Student: What is the target here, and what do we start from?

Tutor: The target is the Lcl C-terminal domain-containing protein from Leptospira; the stretch used may be just one domain of it. Every structure and binding effect we discuss is a computer prediction, and none has been tested at the bench.

Student: Here is the target chain: MKWGRVFLPWFFLGVLSVNAYTGPFTNIGDGTVLDQKSGLVWQRCASGQGSAGDSYTDCSVGAANAVAWTAALAYCNSLNLGGGGWRLPSVKELVSLVDYSKTASPFINQTFFPNAADSYWTSTTHPSGSYKFQAYQVIFTSGTYDTFDKATSAVRVRCVR

Student: And here is the starting binder, a 73-residue minibinder: QSEFEDLEDYYYLLLLDKAFELLRKNGFSPEEAYEIAEKAAEKFAKEAAENGYYYDLPESDEEFYEEYKDYLQ

Backbone model:
Amino acid sequence: MKWGRVFLPWFFLGVLSVNAYTGPFTNIGDGTVLDQKSGLVWQRCASGQGSAGDSYTDCSVGAANAVAWTAALAYCNSLNLGGGGWRLPSVKELVSLVDYSKTASPFINQTFFPNAADSYWTSTTHPSGSYKFQAYQVIFTSGTYDTFDKATSAVRVRCVR
Amino acid sequence: QSEFEDLEDYYYLLLLDKAFELLRKNGFSPEEAYEIAEKAAEKFAKEAAENGYYYDLPESDEEFYEEYKDYLQ
Repeated sequence: MKWGRVFLPWFFLGVLSVNAYTGPFTNIGDGTVLDQKSGLVWQRCASGQGSAGDSYTDCSVGAANAVAWTAALAYCNSLNLGGGGWRLPSVKELVSLVDYSKTASPFINQTFFPNAADSYWTSTTHPSGSYKFQAYQVIFTSGTYDTFDKATSAVRVRCVR
Repeated sequence: QSEFEDLEDYYYLLLLDKAFELLRKNGFSPEEAYEIAEKAAEKFAKEAAENGYYYDLPESDEEFYEEYKDYLQ
């Protein structure tokens, strides 16, 4: 890498200790997961997924529902799982679950969020007026994000409170 | 969420992505790169959304670093 004349290695400046991986998490046991860093509580199994005997252990029963954005909003707002107060996460909140330390898909902590689907809606609308028909999704199979048409029933739902 | 929060999220992602990539290229671990980039992105997003500007970041690593180095400290 060429930086012109001489650059001090900037990666040594002010960095003594960092923690860039997700969590730490607590599995509450009622189908919810506490993210101890943020204080947010997450749905363990996504909309449409469950576990045998309402155990919430592996999220292997059913399949993650692919819905349009307005249905995703409505689902989270009406969810009662260990209580109410659920909502669709913002893109910033949902990106906080992307585990950038992993080297293989999916880029999420599978111990706490087992059997995760490909991509999930956020409540964050594209900020440009011309593109307000799009909202952000987070794509855990690639650890990326992009915007997608709100009317298309192709993205899954994981609620937060 | 509000239009202001949507704009703040946009700027957050914009800087997070560019800063993370740059830090990784310069030998930071994924954990270190994310921590530094996330703090920079949060500060940048708050300031940028308050000003109401729509920003494009420099594509050049050198220009990006020179313009944004104070956020990366």

Tutor: The site on the target combines a helix carrying Val91, Lys92, Val95 and Ser96, two strand tyrosines, Tyr136 and Tyr145, and loops that include Trp3, Tyr21, Tyr100, Thr124, Thr125, Pro127 and Lys132. So it is largely greasy and aromatic, with a polar threonine edge and two positive lysines. The binder is three helices. Helix 1 lies along Val91, the strand tyrosines and the threonines, helix 2 faces Tyr21, Tyr100 and Lys92, and helix 3 reaches the tryptophan loop.

Student: Take the loop after helix 1 first. What happens with Phe28Tyr?

Tutor: This edit is predicted to be neutral, so the working design stays as it is. Binder Phe28 only grazes target Phe12, and Tyr28 only grazes Trp10, Leu13 and Leu16. Neither ring is firmly engaged, which probably explains why an added hydroxyl matters so little.

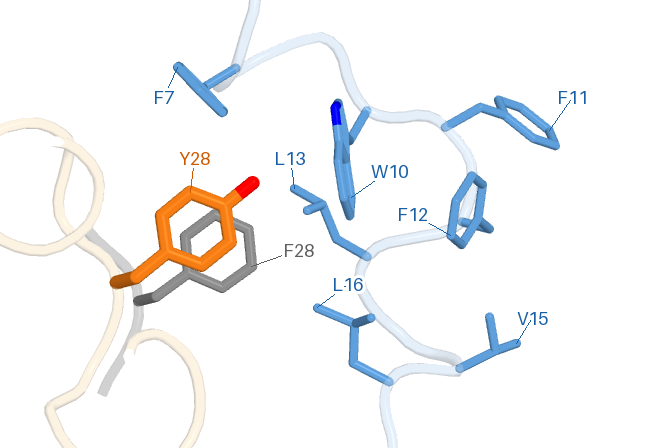
Close-up of Phe28Tyr near target residues Phe7, Trp10, Phe11, Phe12, Leu13, Val15 and Leu16, with the old side chain gray, the new one orange and the target blue. Only one of the repeated predictions is pictured each time, with dashes for its possible hydrogen bonds; the text follows the consensus of the predictions, so the two can differ.

Student: Now two edits in helix 1: Leu13Glu + Leu22Val. How does that variant do?

Tutor: It is predicted to bind far worse, and it is set aside. In the working design, Leu13 packs against target Val91, Tyr136 and Tyr145, while Leu22 has no steady contact. The variant has no reliably predicted placement, so its new contacts can't be read. A negative charge put among greasy and aromatic residues is a likely problem, but the two edits aren't separated.

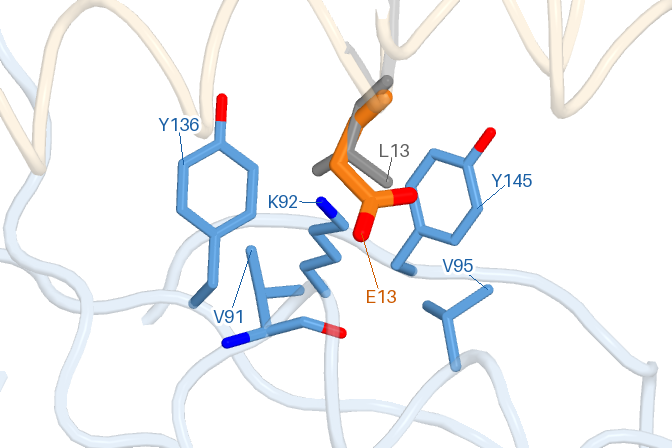
Close-up of Leu13Glu, with the variant laid onto the earlier design's pose, beside target residues Val91, Lys92, Val95, Tyr136 and Tyr145.

Student: What about the very first residue, with Gln1Ser on its own?

Tutor: By the score, this variant is far inferior, and the working design doesn't change. Gln1 hydrogen-bonds to target Thr124. Serine is also polar but much shorter, so it may fail to reach that threonine. That is only an inference, because the model doesn't settle on a position for this variant.

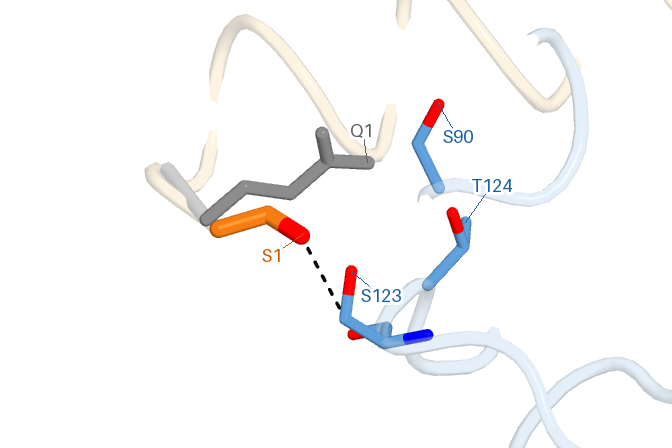
Close-up of Gln1Ser near target residues Ser90, Ser123 and Thr124.

Student: Next is helix 2, with Ile36Leu + Glu42Asp. Both are conservative swaps. What is predicted?

Tutor: The pair is predicted to be neutral and isn't carried forward. Residue 36 has no steady target contact before or after. At 42, Glu and Asp each form a salt bridge with target Lys92. The negative charge is kept, which plausibly accounts for the even result.

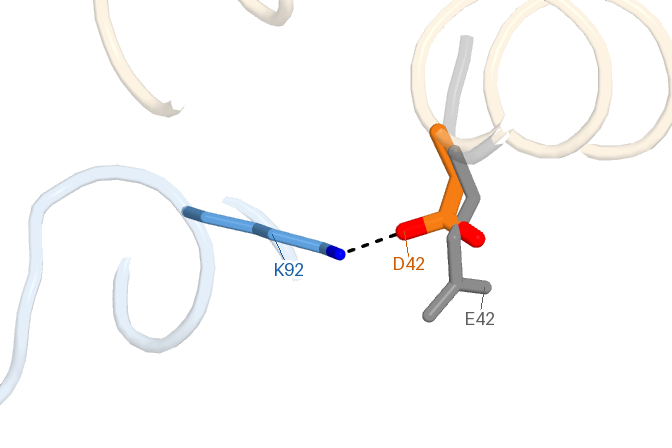
Close-up of Glu42Asp beside target Lys92.

Student: Back on helix 1, what does Asp9Leu do alone?

Tutor: It is predicted to be strongly deleterious, and the working design stands. Asp9 hydrogen-bonds to target Thr124 and also packs against Thr124 and Val91. Leucine could still offer bulk, but it can't make a side-chain hydrogen bond, and that loss is the probable weakness. The variant's own pose is too uncertain to show more.

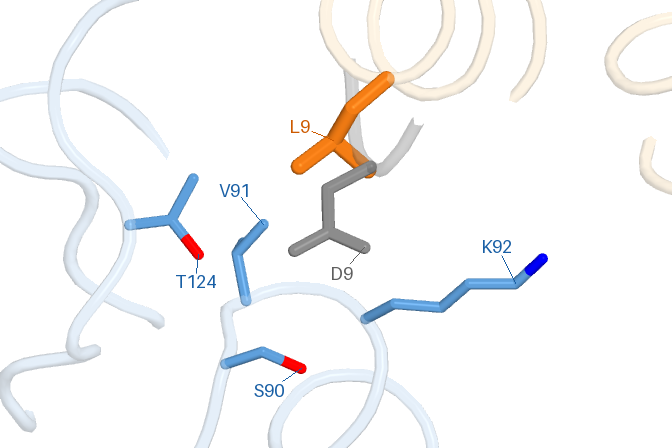
Close-up of Asp9Leu near target residues Ser90, Val91, Lys92 and Thr124.

Student: Suppose we try Asp6Tyr + Leu13Gly, both on helix 1.

Tutor: That variant is predicted to bind far worse and is dropped. Beforehand, the Asp6 side chain hydrogen-bonds to the backbone of target Thr125 and packs on Thr124 and Thr125, and Leu13 fills in against Val91, Tyr136 and Tyr145. Glycine has no side chain to do that filling, and tyrosine lacks aspartate's charge. Either could hurt. With no dependable pose, the share of each stays open.

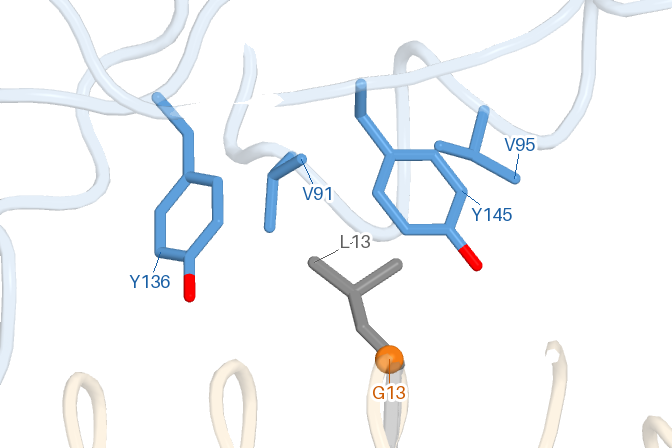
Close-up of Leu13Gly, with the variant laid onto the earlier design's pose, beside target residues Val91, Val95, Tyr136 and Tyr145.

Student: Now Tyr12Phe + Tyr34Phe, which removes a hydroxyl from helix 1 and another from helix 2.

Tutor: This variant is predicted to bind better, and it becomes the working design. Phe12 still packs on target Lys92, as Tyr12 does. Phe34 keeps Tyr100 and adds Tyr21 and Val95, while binder Asp6 loses its packing on Thr124. A ring without a polar hydroxyl probably suits the greasy surroundings of residue 34, though the two edits are only seen together.

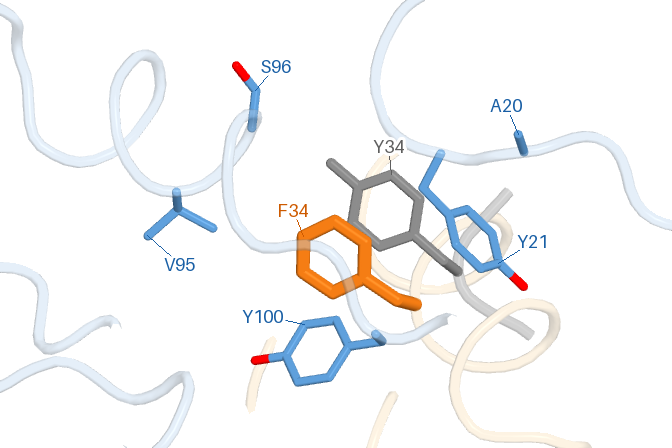
Close-up of Tyr34Phe among target residues Ala20, Tyr21, Val95, Ser96 and Tyr100.

Student: With those two phenylalanines in place, what does Pro30Ile + Tyr65Glu do?

Tutor: The variant is inferior by the score, so the working design is kept. Ile30 packs on target Tyr100 just as Pro30 does. On helix 3, Tyr65 packs on Trp3 and Trp10, whereas Glu65 only grazes Trp3. The whole pose also moves: Phe20 loses Tyr100 and Phe34 loses Val95, although Glu42 gains packing on Lys92. An acid is likely a poor stand-in for an aromatic ring beside tryptophan, but the pairing leaves some doubt.

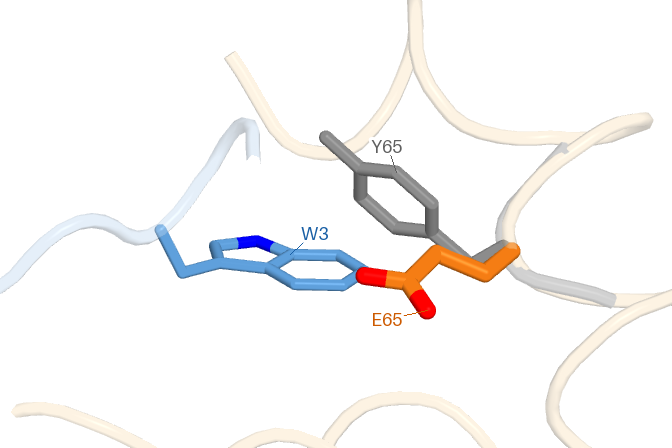
Close-up of Tyr65Glu beside target Trp3, with the old binder laid onto the new pose.

Student: Consider two acid-for-acid swaps on helix 2, Glu31Asp + Glu42Asp. Each shortens the side chain.

Tutor: Together they are predicted to be beneficial, and both are carried forward. Asp42 makes a salt bridge with target Lys92, which Glu42 merely grazes in the working design. Asp31 keeps Tyr21 and gains Ala20, but gives up Tyr100 and Ser101 and sits near the like-charged Asp99. The regained charge pairing at 42 is the more plausible source of the improvement. It isn't proven, since Asp42 came out neutral earlier, when paired with Ile36Leu.

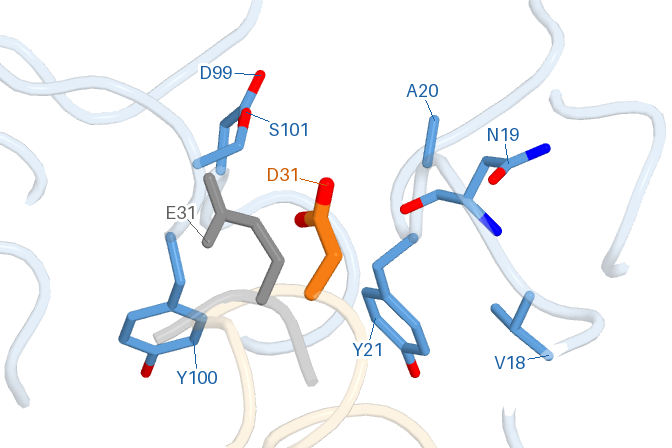
Close-up of Glu31Asp near target residues Val18, Asn19, Ala20, Tyr21, Asp99, Tyr100 and Ser101.

Student: How about Asp9Asn + Pro30Gly? Asparagine is nearly the shape of aspartate, but neutral.

Tutor: This one is predicted to bind worse, and the working design is unchanged. Asn9 still packs on target Val91 and Thr124, yet the hydrogen bond to Thr124 is gone. Gly30 only brushes Tyr100, where Pro30 packs, and Asp31 loses Tyr21. Losing a polar link and some bulk together would fit the drop, but how much each costs is unknown.

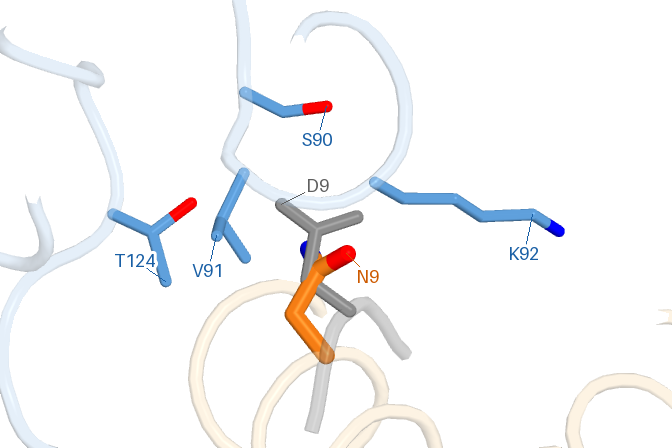
Close-up of Asp9Asn near target residues Ser90, Val91, Lys92 and Thr124.

Student: And Gln1Asn + Leu13Met? Both keep the general character of the side chain.

Tutor: The result is still predicted to be deleterious, so neither edit is kept. Asn1 hydrogen-bonds to target Thr124 and Ser123 and packs on Ser123, so polar contact there actually grows. Met13 keeps Val91 and Tyr145 and picks up Val95, but loses Tyr136 and the backbone hydrogen bond to Tyr145. Asp31 also loses Tyr21. The change at 13 looks the likelier cause, though the contacts don't settle it.

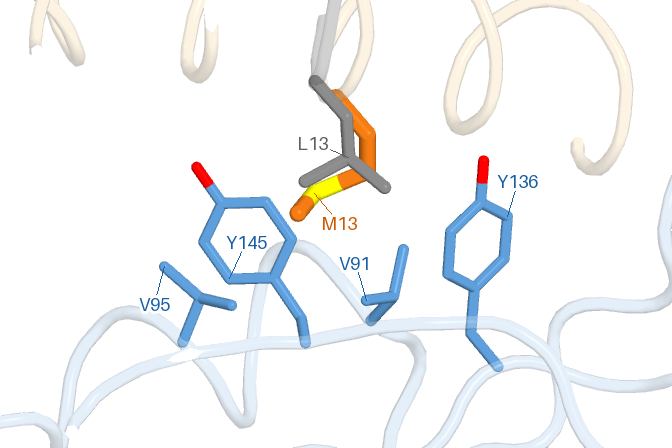
Close-up of Leu13Met beside target residues Val91, Val95, Tyr136 and Tyr145.

Student: Near the end of helix 3, what does Leu72Met do?

Tutor: It makes no real difference by the score, and the working design stays put. Neither side chain has a steady contact with the target. Swapping one greasy residue for another away from the interface would be expected to change little.

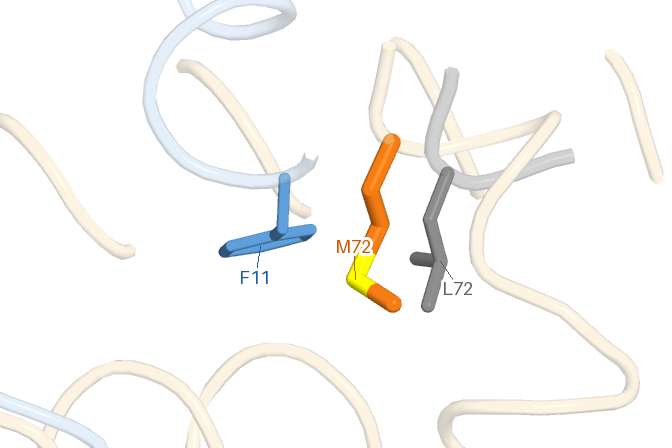
Close-up of Leu72Met, with target Phe11 drawn.

Student: Glu38Phe replaces a charged residue in helix 2 with a large aromatic one. What is predicted?

Tutor: This single edit is predicted to bind better, and it joins the working design. Glu38 only grazes target Lys37 and Ser96, while Phe38 packs on Tyr21, Lys92, Val95 and Ser96. The pose shifts as well: Phe12 gains Val95, Asn26 gains Gly4, and Asp31 trades Tyr21 for Tyr100. A broad greasy ring likely suits this surface better than a charge with no firm partner.

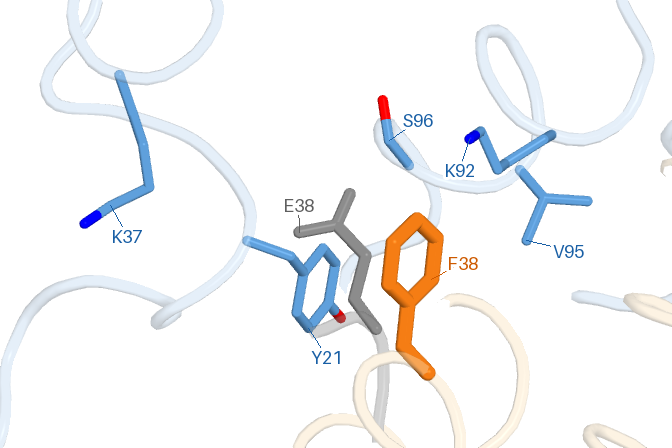
Close-up of Glu38Phe among target residues Tyr21, Lys37, Lys92, Val95 and Ser96.

Student: Next come two lysines on helix 1, Leu14Lys + Asp17Lys.

Tutor: The pair is predicted to be neutral, so it isn't adopted. Residue 14 has no steady target contact either way. Asp17 hydrogen-bonds to and packs on target Tyr145; with Lys17, only a hydrogen bond from the binder's backbone to Tyr145 remains. Leu7 gains Pro127, Leu16 gains Tyr145 and Glu35 gains Val18, while Phe12 loses Val95. These gains and losses may simply offset one another.

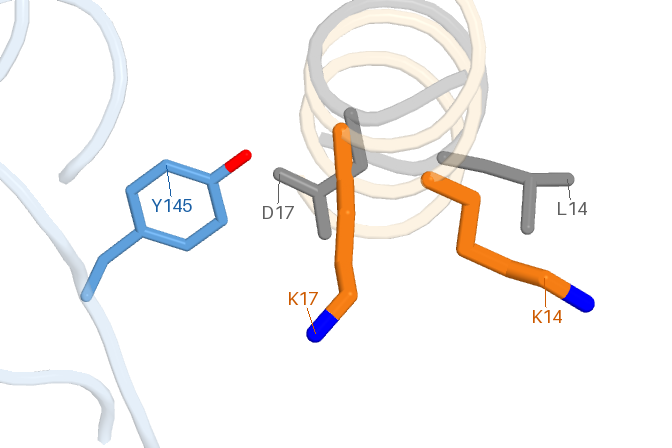
Close-up of Leu14Lys and Asp17Lys, with target Tyr145 drawn.

Student: What about Leu13Tyr + Phe34Lys, one edit on each of the first two helices?

Tutor: That variant is predicted to bind far worse and goes no further. Leu13 packs on target Val91, Tyr136 and Tyr145, and its backbone hydrogen-bonds to Tyr145. Phe34 packs on Tyr21, Val95, Val98 and Tyr100. A positive charge is probably unwelcome in that second, mostly greasy patch. Still, the new pose is unreliable and Leu13Tyr may contribute too.

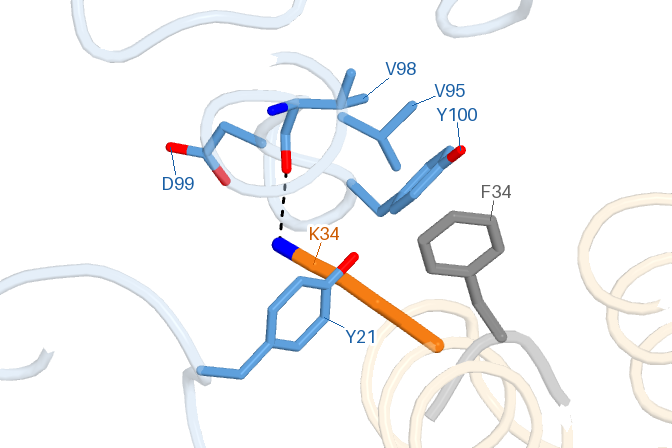
Close-up of Phe34Lys among target residues Tyr21, Val95, Val98, Asp99 and Tyr100.

Student: Then Leu16Asn + Lys46Arg?

Tutor: It is inferior by the score, and the working design remains. Leu16 grazes target Val95, and Asn16 has no steady contact. Lys46 sits near the like-charged Lys92, and Arg46 makes no steady contact either. The pose shifts, costing Phe12 its packing on Val95 and Asn26 its packing on Gly4. Those losses fit a weaker prediction, but the contacts don't show which edit causes them.

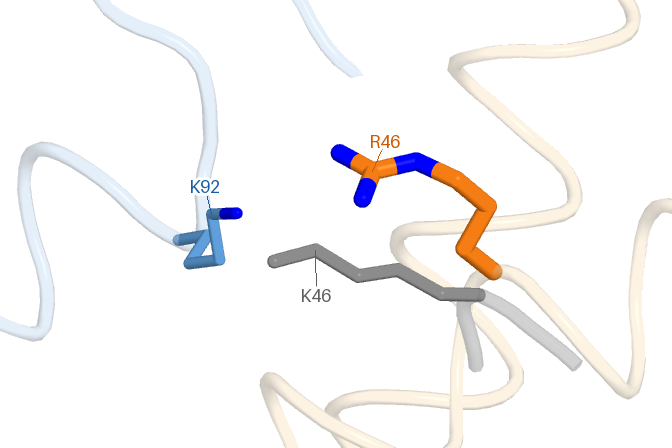
Close-up of Lys46Arg beside target Lys92.

Student: How does Gln1Glu + Glu62Asp fare? One edit adds a negative charge and the other keeps one.

Tutor: It is predicted to bind worse, so both edits are left out. Glu1 loses the hydrogen bond to target Thr124. Nearby, Glu3 loses its salt bridge with Lys132, and Asp6 loses its hydrogen bond to the Thr125 backbone. Residue 62 grazes Met1 before and after. The visible damage is around residue 1, so a neutral amide may suit that spot better than an acid, though the pairing prevents certainty.

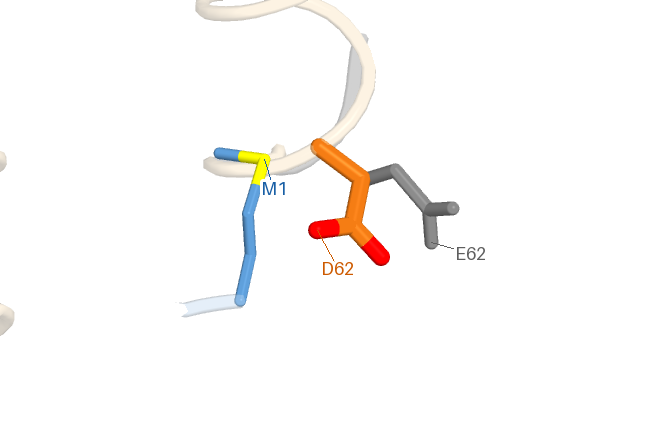
Close-up of Glu62Asp beside target Met1.

Student: Asp9Glu + Phe34Gly keeps the acid at 9 and strips the side chain at 34. What then?

Tutor: The predicted binding is far worse, and the working design holds. Glu9 loses the hydrogen bond to target Thr124 but forms others, to Ser90 and to the backbone of Val91 and Lys92, and it packs on Val91, Lys92 and Thr124. Gly34 barely meets Tyr100 and loses Tyr21, Val95 and Val98. The pose shifts too: Leu23 gains Trp3, while Phe12, Asn26 and Asp31 lose Val95, Gly4 and Tyr100. The missing ring at 34 is the likelier culprit, but Asp9Glu can't be cleared.

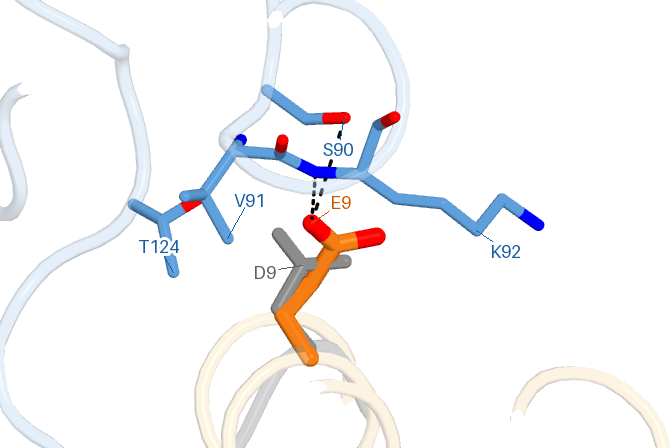
Close-up of Asp9Glu near target residues Ser90, Val91, Lys92 and Thr124.

Student: And Asp9Leu + Phe20Arg, again on helix 1?

Tutor: This variant is predicted to be strongly deleterious and is rejected. Leu9 packs on target Thr124 but loses Val91 and the hydrogen bond. Arg20 hydrogen-bonds to Tyr100 where Phe20 packs on it. In the shifted pose, Gln1 loses its hydrogen bond to Thr124 and Asp6 loses all its contact with Thr125, while Asn26 gains Phe7 and Phe28 gains target Phe12. Replacing aspartate with a greasy residue probably weakens the polar edge, which agrees with Asp9Leu alone, but Phe20Arg may add to the harm.

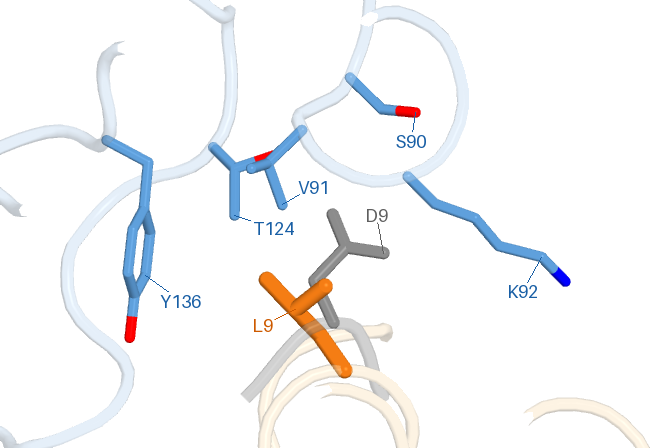
Close-up of Asp9Leu near target residues Ser90, Val91, Lys92, Thr124 and Tyr136.

Student: So which design is the overall best?

Tutor: It is the one carrying Tyr12Phe + Tyr34Phe + Glu31Asp + Glu42Asp + Glu38Phe, predicted to bind far better than the start: QSEFEDLEDYYFLLLLDKAFELLRKNGFSPDEAFEIAFKAADKFAKEAAENGYYYDLPESDEEFYEEYKDYLQ

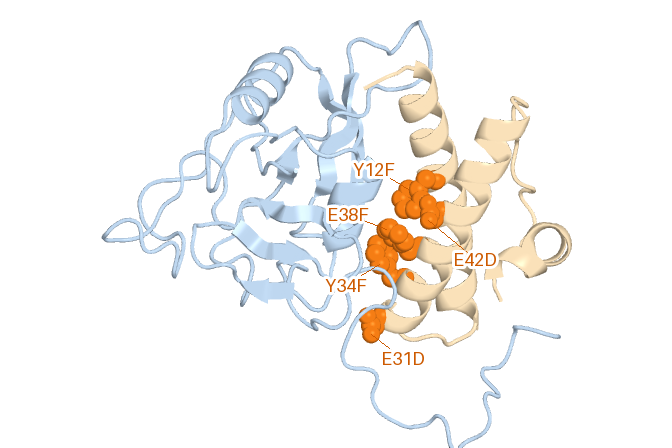
The whole final complex, with the target pale blue, the binder pale orange, and the side chains that differ from the start shown as orange spheres.

Student: What does this target want from a binder, then?

Tutor: The predictions favor a greasy, aromatic center on helices 1 and 2. Phe38 has the clearest support, because that edit was tried alone; it covers target Tyr21, Lys92, Val95 and Ser96. Phe34 belongs against Tyr21, Val95, Val98 and Tyr100, and both lysine and glycine there appear in much weaker variants, though always with a second edit. Phe12 adds packing on Lys92 and Val95. Leu13 looks well matched to Val91, Tyr136 and Tyr145: Glu, Gly, Met and Tyr all appear in worse variants, but never alone.

Student: And the polar positions?

Tutor: Around Thr124 and Thr125, the predictions favor Asp9 and Gln1. Leucine at 9 and serine at 1 each do far worse alone, while other replacements at these positions come out worse in pairs. Asp6, bonded to the Thr125 backbone, and Glu3, paired with Lys132, seem worth keeping, though Asp6 is changed only once, in a pair, and Glu3 never. An acid at 42 suits Lys92, and either Asp or Glu can serve.

Student: What should a designer avoid?

Tutor: Avoid putting charge into the greasy center, trimming its side chains to glycine, or removing the polar groups that meet the threonines. An aromatic at 65 also seems preferable to an acid beside Trp3, with the doubt that comes from a paired test. Positions 28 and 72 tolerate the similar residues tried there, so they offer little to gain from such swaps. All of this describes what the predictions favor; whether any of these designs really binds is unknown.